# Covering the C-terminal helix of a Vibrio tail fiber domain with a helical minibinder

The surface covered by the binder is mostly one face of a long helix near the C-terminal end of the target, a tail fiber domain-containing protein from Vibrio. At one end of that face, a short helix, neighboring strands and loops widen the site. Greasy side chains form its core, with polar and charged residues around them.

Target sequence: MNNFIVSIVSICAIYSGAAQANIGGICCPFSDSSMKNSISSLTYSEASQVLKLDSKKYTWKEDGSKDIGFIAQDVEKLFPELVHEREGKKTVDYDKLIAPILTIIKQQQAQIDILEDRINKNKH

Starting minibinder sequence: GGSSSMASLIALLQKQQANNQALLKILSNGSEDSAEELKALLKAMDDDDDDDDDDDDDDDSSSSDAMAALFKMAQKQRKEPKKLLKKAIQ

Every structure and every outcome described here was computed; the verdicts express how good an interface was predicted to be, and no experiment stands behind them.

Two binder helices lay against the target. In the first, Met6, Leu9, Ile10 and Leu13 covered target Tyr94, Leu97, Ile101, Ile104 and Ile105, while Leu23, Leu24 and Leu27 continued towards target Leu115 and Ile119. In the other, Leu70, Met73, Gln77, Glu80, Pro81 and Leu84 ran alongside the same target helix. This was the first template.

## p.Ser4Asp, p.Ala7Thr and p.Gln90Met

In the template, binder Ser4 rested on target Ile68, Ala7 sat against target Gly69 and Phe70, and Gln90, at the C-terminal end, only grazed target Lys123. The triple mutant was disfavored by the calculation, so the template was kept. Asp4 now lay near target Asp67, and repulsion between the two negative charges probably contributed. Thr7 touched target Ser55 and Phe70, and Met90 still only grazed Lys123. The three effects were not separated.

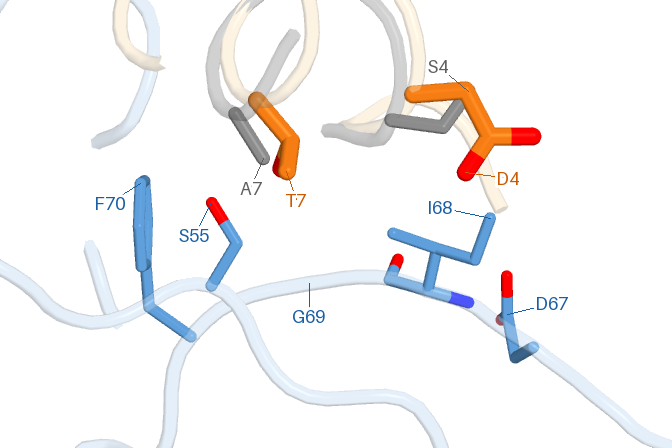
Close-up of p.Ser4Asp and p.Ala7Thr with target Ser55, Asp67, Ile68, Gly69 and Phe70; the old side chains are gray, the new ones orange and the target's residues blue. The close-ups each come from a single predicted structure, whose polar contacts are dashed; the text goes by what most predictions agree on, which may be fewer bonds.

## p.Glu80Ala

Binder Glu80, on the third helix, made a hydrogen bond to target Gln109 and leaned on target Ile112. Shortening it to alanine left predicted affinity essentially unchanged, and the template stayed in place. Ala80 kept the contact with Ile112 but could no longer make the side-chain hydrogen bond. That bond therefore seemed to add little to the modelled interface.

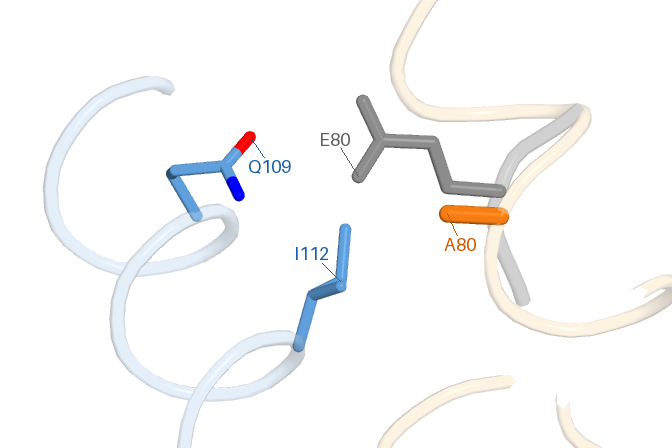
Close-up of p.Glu80Ala beside target Gln109 and Ile112.

## p.Met6Arg and p.Leu24Ile

Binder Met6 filled a greasy patch made by target Tyr94, Leu97 and Ile101. Further along the same helix, Leu24 lay against target Leu115 and Arg118. The double mutant was predicted to destabilize the complex severely, and the template was retained. The model gave no dependable placement for the mutant, so its new contacts cannot be read. A positive charge at position 6, facing a nonpolar patch, is the likelier culprit, but p.Leu24Ile was not tested alone.

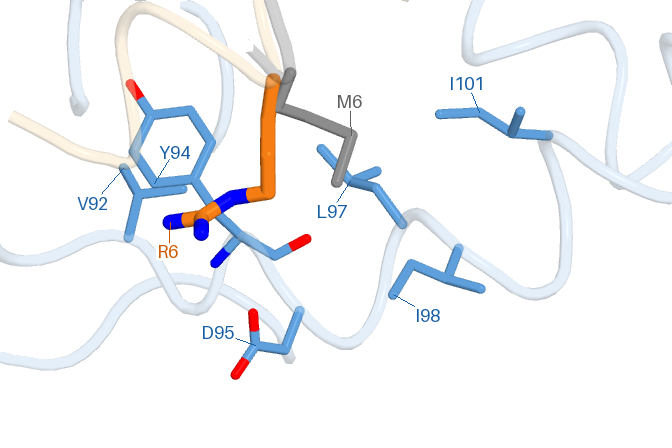
Close-up of p.Met6Arg, laid onto the earlier design's pose, with target Val92, Tyr94, Asp95, Leu97, Ile98 and Ile101.

## p.Gln14Lys, p.Ser64Ala and p.Met73Arg

The side chain of binder Gln14 hydrogen-bonded to the backbone of target Leu51 and Leu53 and also touched Leu51. Met73 lay against target Ile105, whereas Ser64 had no lasting target contact. With all three mutations, a large loss was predicted, and the template did not change. Again the binder could not be placed reliably. Arg73 would have set a charge against greasy Ile105, a plausible cost, but the combination hides how much each mutation mattered.

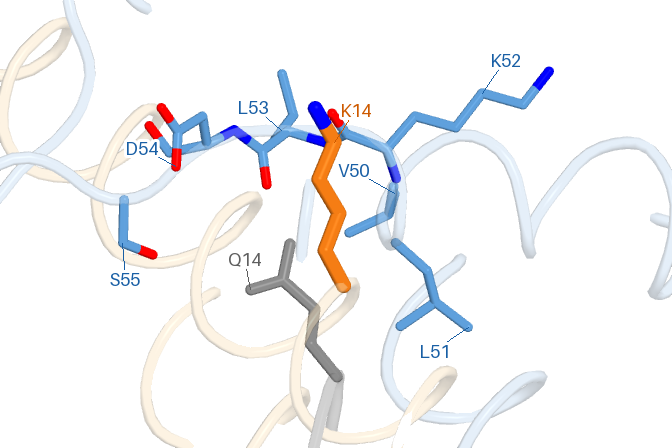
Close-up of p.Gln14Lys, laid onto the earlier design's pose, with target Val50, Leu51, Lys52, Leu53, Asp54 and Ser55.

## p.Gln77Leu, p.Pro81Lys and p.Ala88Pro

Binder Gln77 hydrogen-bonded to target Gln109 and to the backbone of target Ile105, and it also covered Ile105 and Ile112. Pro81 touched Ile112, and Ala88 touched target Ile119. The modelled interface deteriorated drastically in this mutant, which left the template as it was. No trustworthy arrangement emerged from which to read contacts. Leu77 could not have replaced the side-chain hydrogen bonds of Gln77, which may be part of the reason; the shares of Lys81 and Pro88 remain unknown.

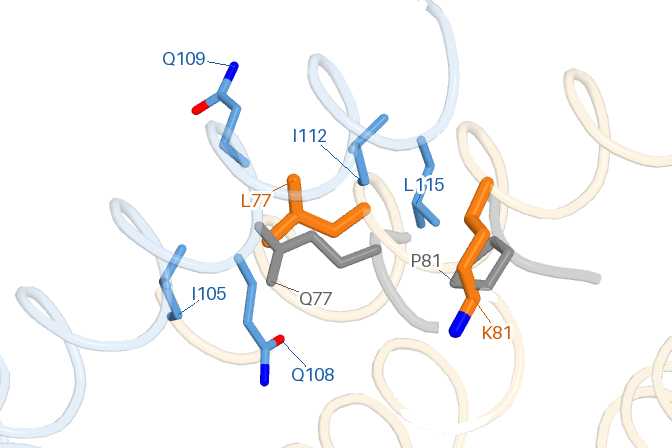
Close-up of p.Gln77Leu and p.Pro81Lys with target Ile105, Gln108, Gln109, Ile112 and Leu115.

## p.Ser63Thr and p.Glu80Arg

Binder Ser63 made no steady contact with the target. Glu80 still had its hydrogen bond to target Gln109 and its contact with Ile112. Together the mutations were expected to enhance affinity, and the double mutant became the new template. Arg80 kept touching Ile112 and formed salt bridges with target Asp113 and Glu116. This pairing of opposite charges is the likely source of the gain, particularly as Thr63 also lacked a steady target contact, although neither mutation was isolated. Nearby, Gln77 exchanged its hydrogen bonds to Gln109 and the Ile105 backbone for one to target Gln108.

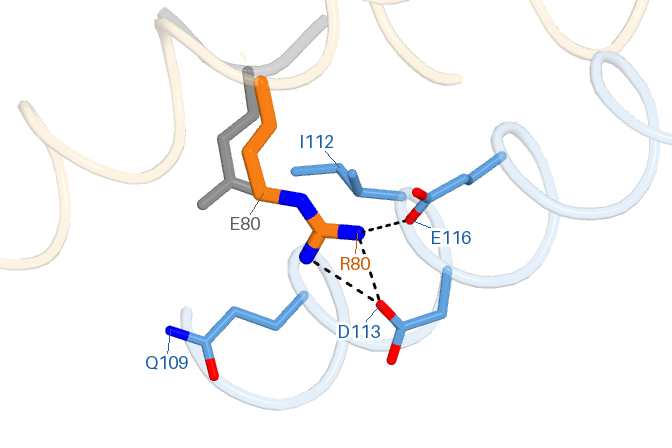
Close-up of p.Glu80Arg with target Gln109, Ile112, Asp113 and Glu116.

## p.Gln77Asn

In this template, binder Gln77 hydrogen-bonded to target Gln108 and rested on Gln109 and Ile112. Replacing it with the shorter asparagine was favored by the calculation, and the mutant was carried forward. The Asn77 side chain hydrogen-bonded to the backbone of target Ile105 while touching Gln108, Gln109 and Ile112. Binder Met73 also gained a contact with target Leu102. The smaller amide may have fitted more closely here while remaining polar.

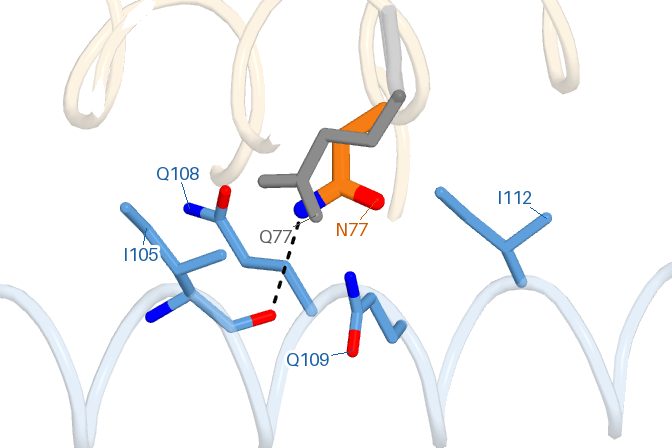
Close-up of p.Gln77Asn with target Ile105, Gln108, Gln109 and Ile112.

## p.Leu9Phe and p.Leu27Val

Two greasy positions on the first binder helix changed together: Leu9, which touched target Ile101, and Leu27, which touched target Ile119. The calculation predicted a loss, so the template stood. Yet Phe9 reached both Ile101 and Ile105, and Val27 touched both Arg118 and Ile119. The local contacts therefore do not explain the result. Binder Leu13 did lose its contact with target Ile104, which hints that the larger ring at position 9 disturbed the packing nearby.

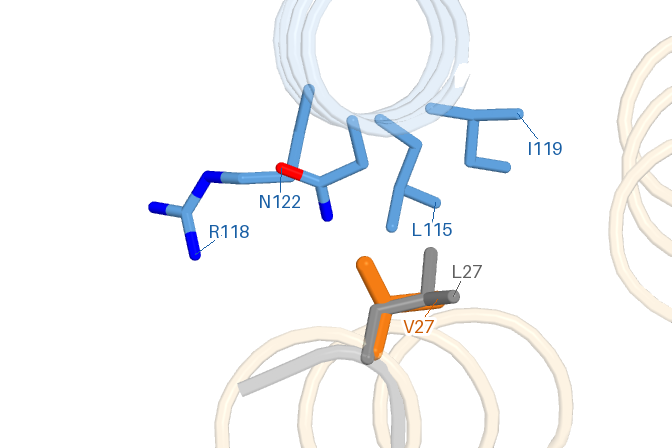
Close-up of p.Leu27Val with target Leu115, Arg118, Ile119 and Asn122.

## p.Asn20His

Binder Asn20, in the middle of the first helix, rested against target Leu115. Its replacement by histidine was predicted to destabilize the complex, and the template was not updated. His20 turned up against target Gln108 and Ile112 instead, while Leu13 again lost its contact with Ile104. The bulkier ring was probably harder to accommodate than the small amide side chain.

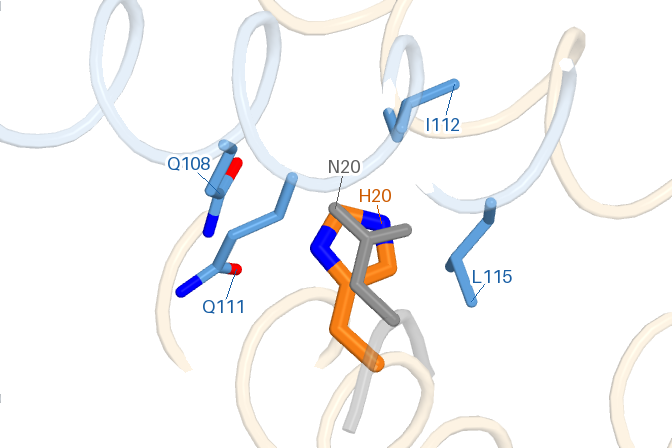
Close-up of p.Asn20His with target Gln108, Gln111, Ile112 and Leu115.

## p.Pro81Leu

Binder Pro81 sat against target Ile112 on the third helix. With leucine there, the modelled interface improved, and this mutant became the template. Leu81 itself made only light contact with target Ile112 and Leu115, so its own contacts do not account for the gain. Elsewhere, the Asn20 side chain gained a hydrogen bond to the backbone of target Gln108, and the backbone of Gln90 gained one to target Lys123. Asn77 lost its contact with Gln108.

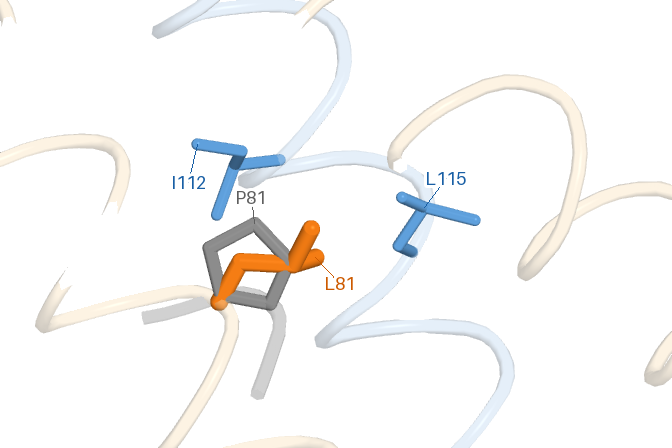
Close-up of p.Pro81Leu with target Ile112 and Leu115.

## p.Gln16Asn

Binder Gln16 lay against target Gln108. Trimming it to asparagine made no appreciable difference to predicted affinity, and the template was unchanged. Asn16 just brushed Gln108, as might be expected of a shorter side chain. The weaker contact apparently cost little.

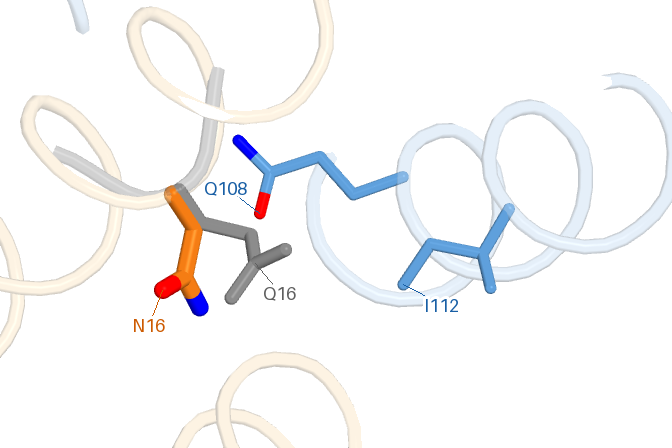
Close-up of p.Gln16Asn with target Gln108 and Ile112.

## p.Gln90Glu

In the current template, the backbone of binder Gln90 hydrogen-bonded to target Lys123. The glutamate mutant was predicted to bind about as well, so the template was left alone. Glu90 preserved the backbone hydrogen bond, and the model showed no salt bridge between its side chain and Lys123. Its negative charge therefore brought no evident benefit.

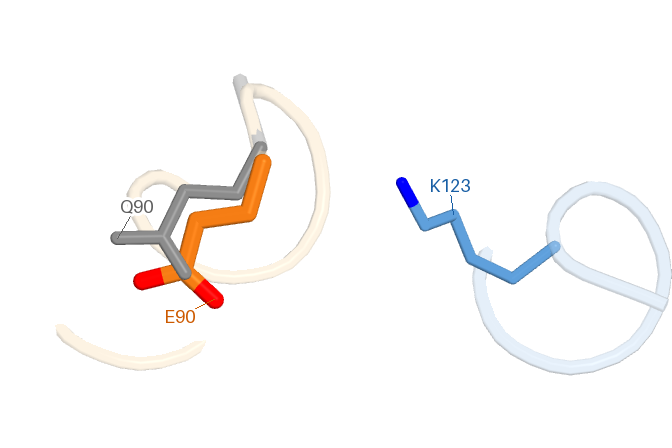
Close-up of p.Gln90Glu with target Lys123.

## p.Ile10Lys and p.Ser28Glu

Binder Ile10 was nestled among target Val50, Phe70 and Ile101, and Ser28 hydrogen-bonded to target Arg118. This double mutant was expected to reduce affinity, and the template persisted. Lys10 hydrogen-bonded to the backbone of target Leu53 and touched Val50, Leu51, Leu53 and Phe70, but it gave up Ile101. Glu28 made only slight contact with Arg118. Binder Gln14 also lost its packing against Leu51 and its hydrogen bond to the Leu53 backbone. Placing a charge in the greasy pocket at position 10 was a likely cost, though p.Ser28Glu clouds the comparison.

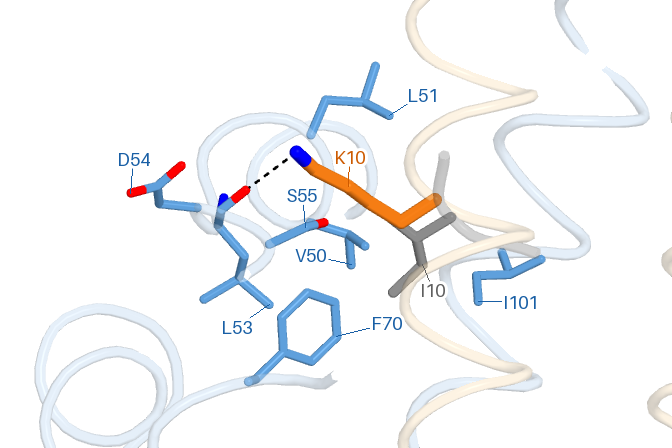
Close-up of p.Ile10Lys with target Val50, Leu51, Leu53, Asp54, Ser55, Phe70 and Ile101.

## p.Met6Leu and p.Lys87Arg

Binder Met6 still covered target Tyr94, Leu97 and Ile101. Near the other end of the site, Lys87 touched target Ile119, hydrogen-bonded to Asn120 and made a backbone hydrogen bond to Lys123. The calculation rated the double mutant roughly level with the template, which was retained. Leu6 kept the greasy contacts and added target Phe70. Arg87 gained a salt bridge with target Glu116 and kept the Asn120 bond, but lost the other two contacts. Gains and losses may have offset each other.

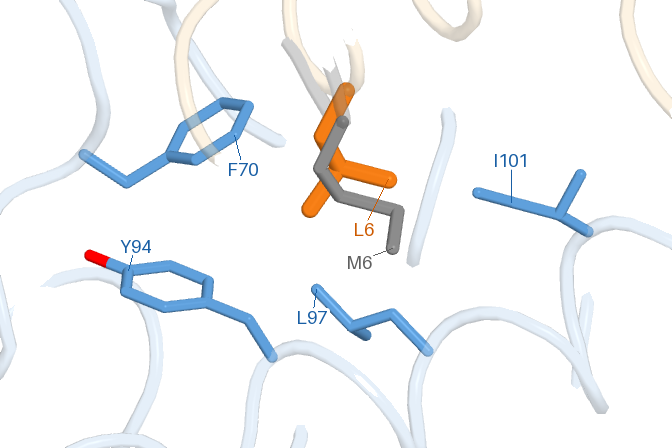
Close-up of p.Met6Leu with target Phe70, Tyr94, Leu97 and Ile101.

## p.Gln90Tyr

Binder Gln90 was again the residue replaced, with its backbone hydrogen bond to target Lys123. Tyrosine left the predicted interface quality much the same, and the template remained. Tyr90 lost that bond and merely skimmed Lys123. The aromatic ring found no substantial new partner, and the missing bond seemed to matter little.

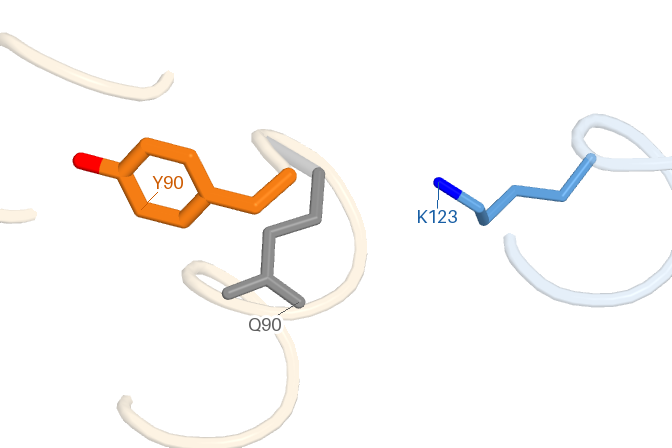
Close-up of p.Gln90Tyr with target Lys123.

## p.Ser3Lys, p.Met6Phe and p.Ala7Val

These mutations clustered at the start of the first binder helix. Ser3 touched target Tyr94, Met6 covered Tyr94, Leu97 and Ile101, and Ala7 met Gly69 and Phe70. The triple mutant was predicted to stabilize the complex, and it replaced the template. Lys3 formed a salt bridge with target Asp67 and a hydrogen bond to Tyr58 while still touching Tyr94. Phe6 extended its contacts to Asp95 and Ile98, and Val7 added Ile68. Opposite charge at position 3 and larger nonpolar side chains at 6 and 7 probably helped together, but their shares cannot be divided.

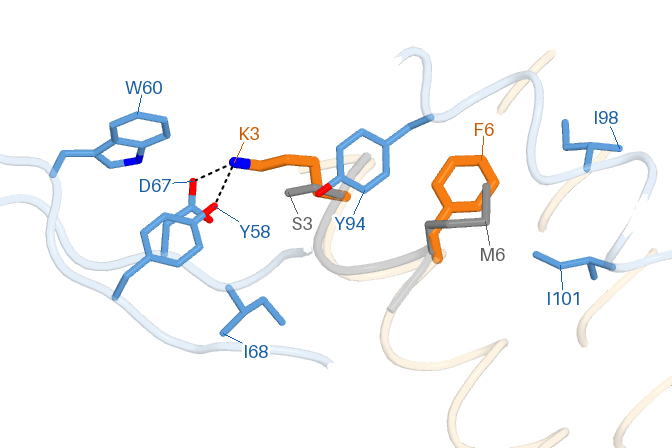
Close-up of p.Ser3Lys and p.Met6Phe with target Tyr58, Trp60, Asp67, Ile68, Tyr94, Ile98 and Ile101.

## The final design

This last mutant was the best design overall, with a large predicted gain over the starting minibinder and a confidently modelled interface. It combined p.Ser3Lys, p.Met6Phe, p.Ala7Val, p.Ser63Thr, p.Gln77Asn, p.Glu80Arg and p.Pro81Leu.

Final minibinder sequence: GGKSSFVSLIALLQKQQANNQALLKILSNGSEDSAEELKALLKAMDDDDDDDDDDDDDDDSSTSDAMAALFKMAQKNRKRLKKLLKKAIQ

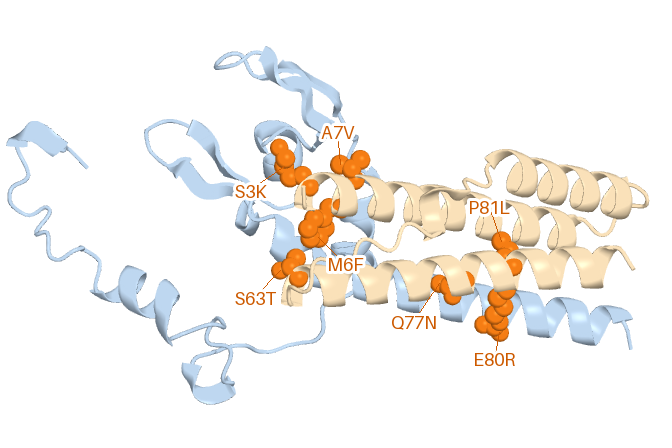
The whole final complex, with the target in pale blue, the binder in pale orange and the side chains that differ from the start shown as orange spheres.

## What this target wants from a binder

The predictions favored a greasy spine on the first binder helix. Positions 6, 9, 10 and 13 covered the target from Tyr94 to Ile105, and positions 23, 24 and 27 carried on to Leu115 and Ile119. Position 6 accepted methionine, leucine or phenylalanine, with phenylalanine part of the best combination. Arginine there and lysine at position 10 both appeared in disfavored mutants, so charge is best kept out of this core. More bulk was no guarantee either: phenylalanine at position 9 came with a predicted loss, though alongside another mutation.

Charge was better placed at the rim and matched to the target. Lysine at position 3 could pair with target Asp67, and arginine at position 80 with Asp113 and Glu116; both belonged to favored combinations. Aspartate at position 4, close to Asp67, belonged to a disfavored one. At position 7, valine appeared in a favored set and threonine in a disfavored one, which leans towards a small nonpolar side chain without proving it.

Compact amides suited two inner positions. Asparagine was favored over glutamine at position 77 and over histidine at position 20, both in single comparisons. Glutamine at position 14 held the backbone of target Leu51 and Leu53, and is prudent to keep, since lysine there was part of a mutant with a large predicted loss. At position 81, leucine was favored over proline, for reasons the contacts leave open.

Positions 16 and 90 were forgiving: asparagine at 16, and glutamate or tyrosine at 90, changed little. The predictions therefore favor spending design effort on the greasy spine, the matched charges at its rim and the compact polar contacts at 20 and 77, before the binder's C-terminal end.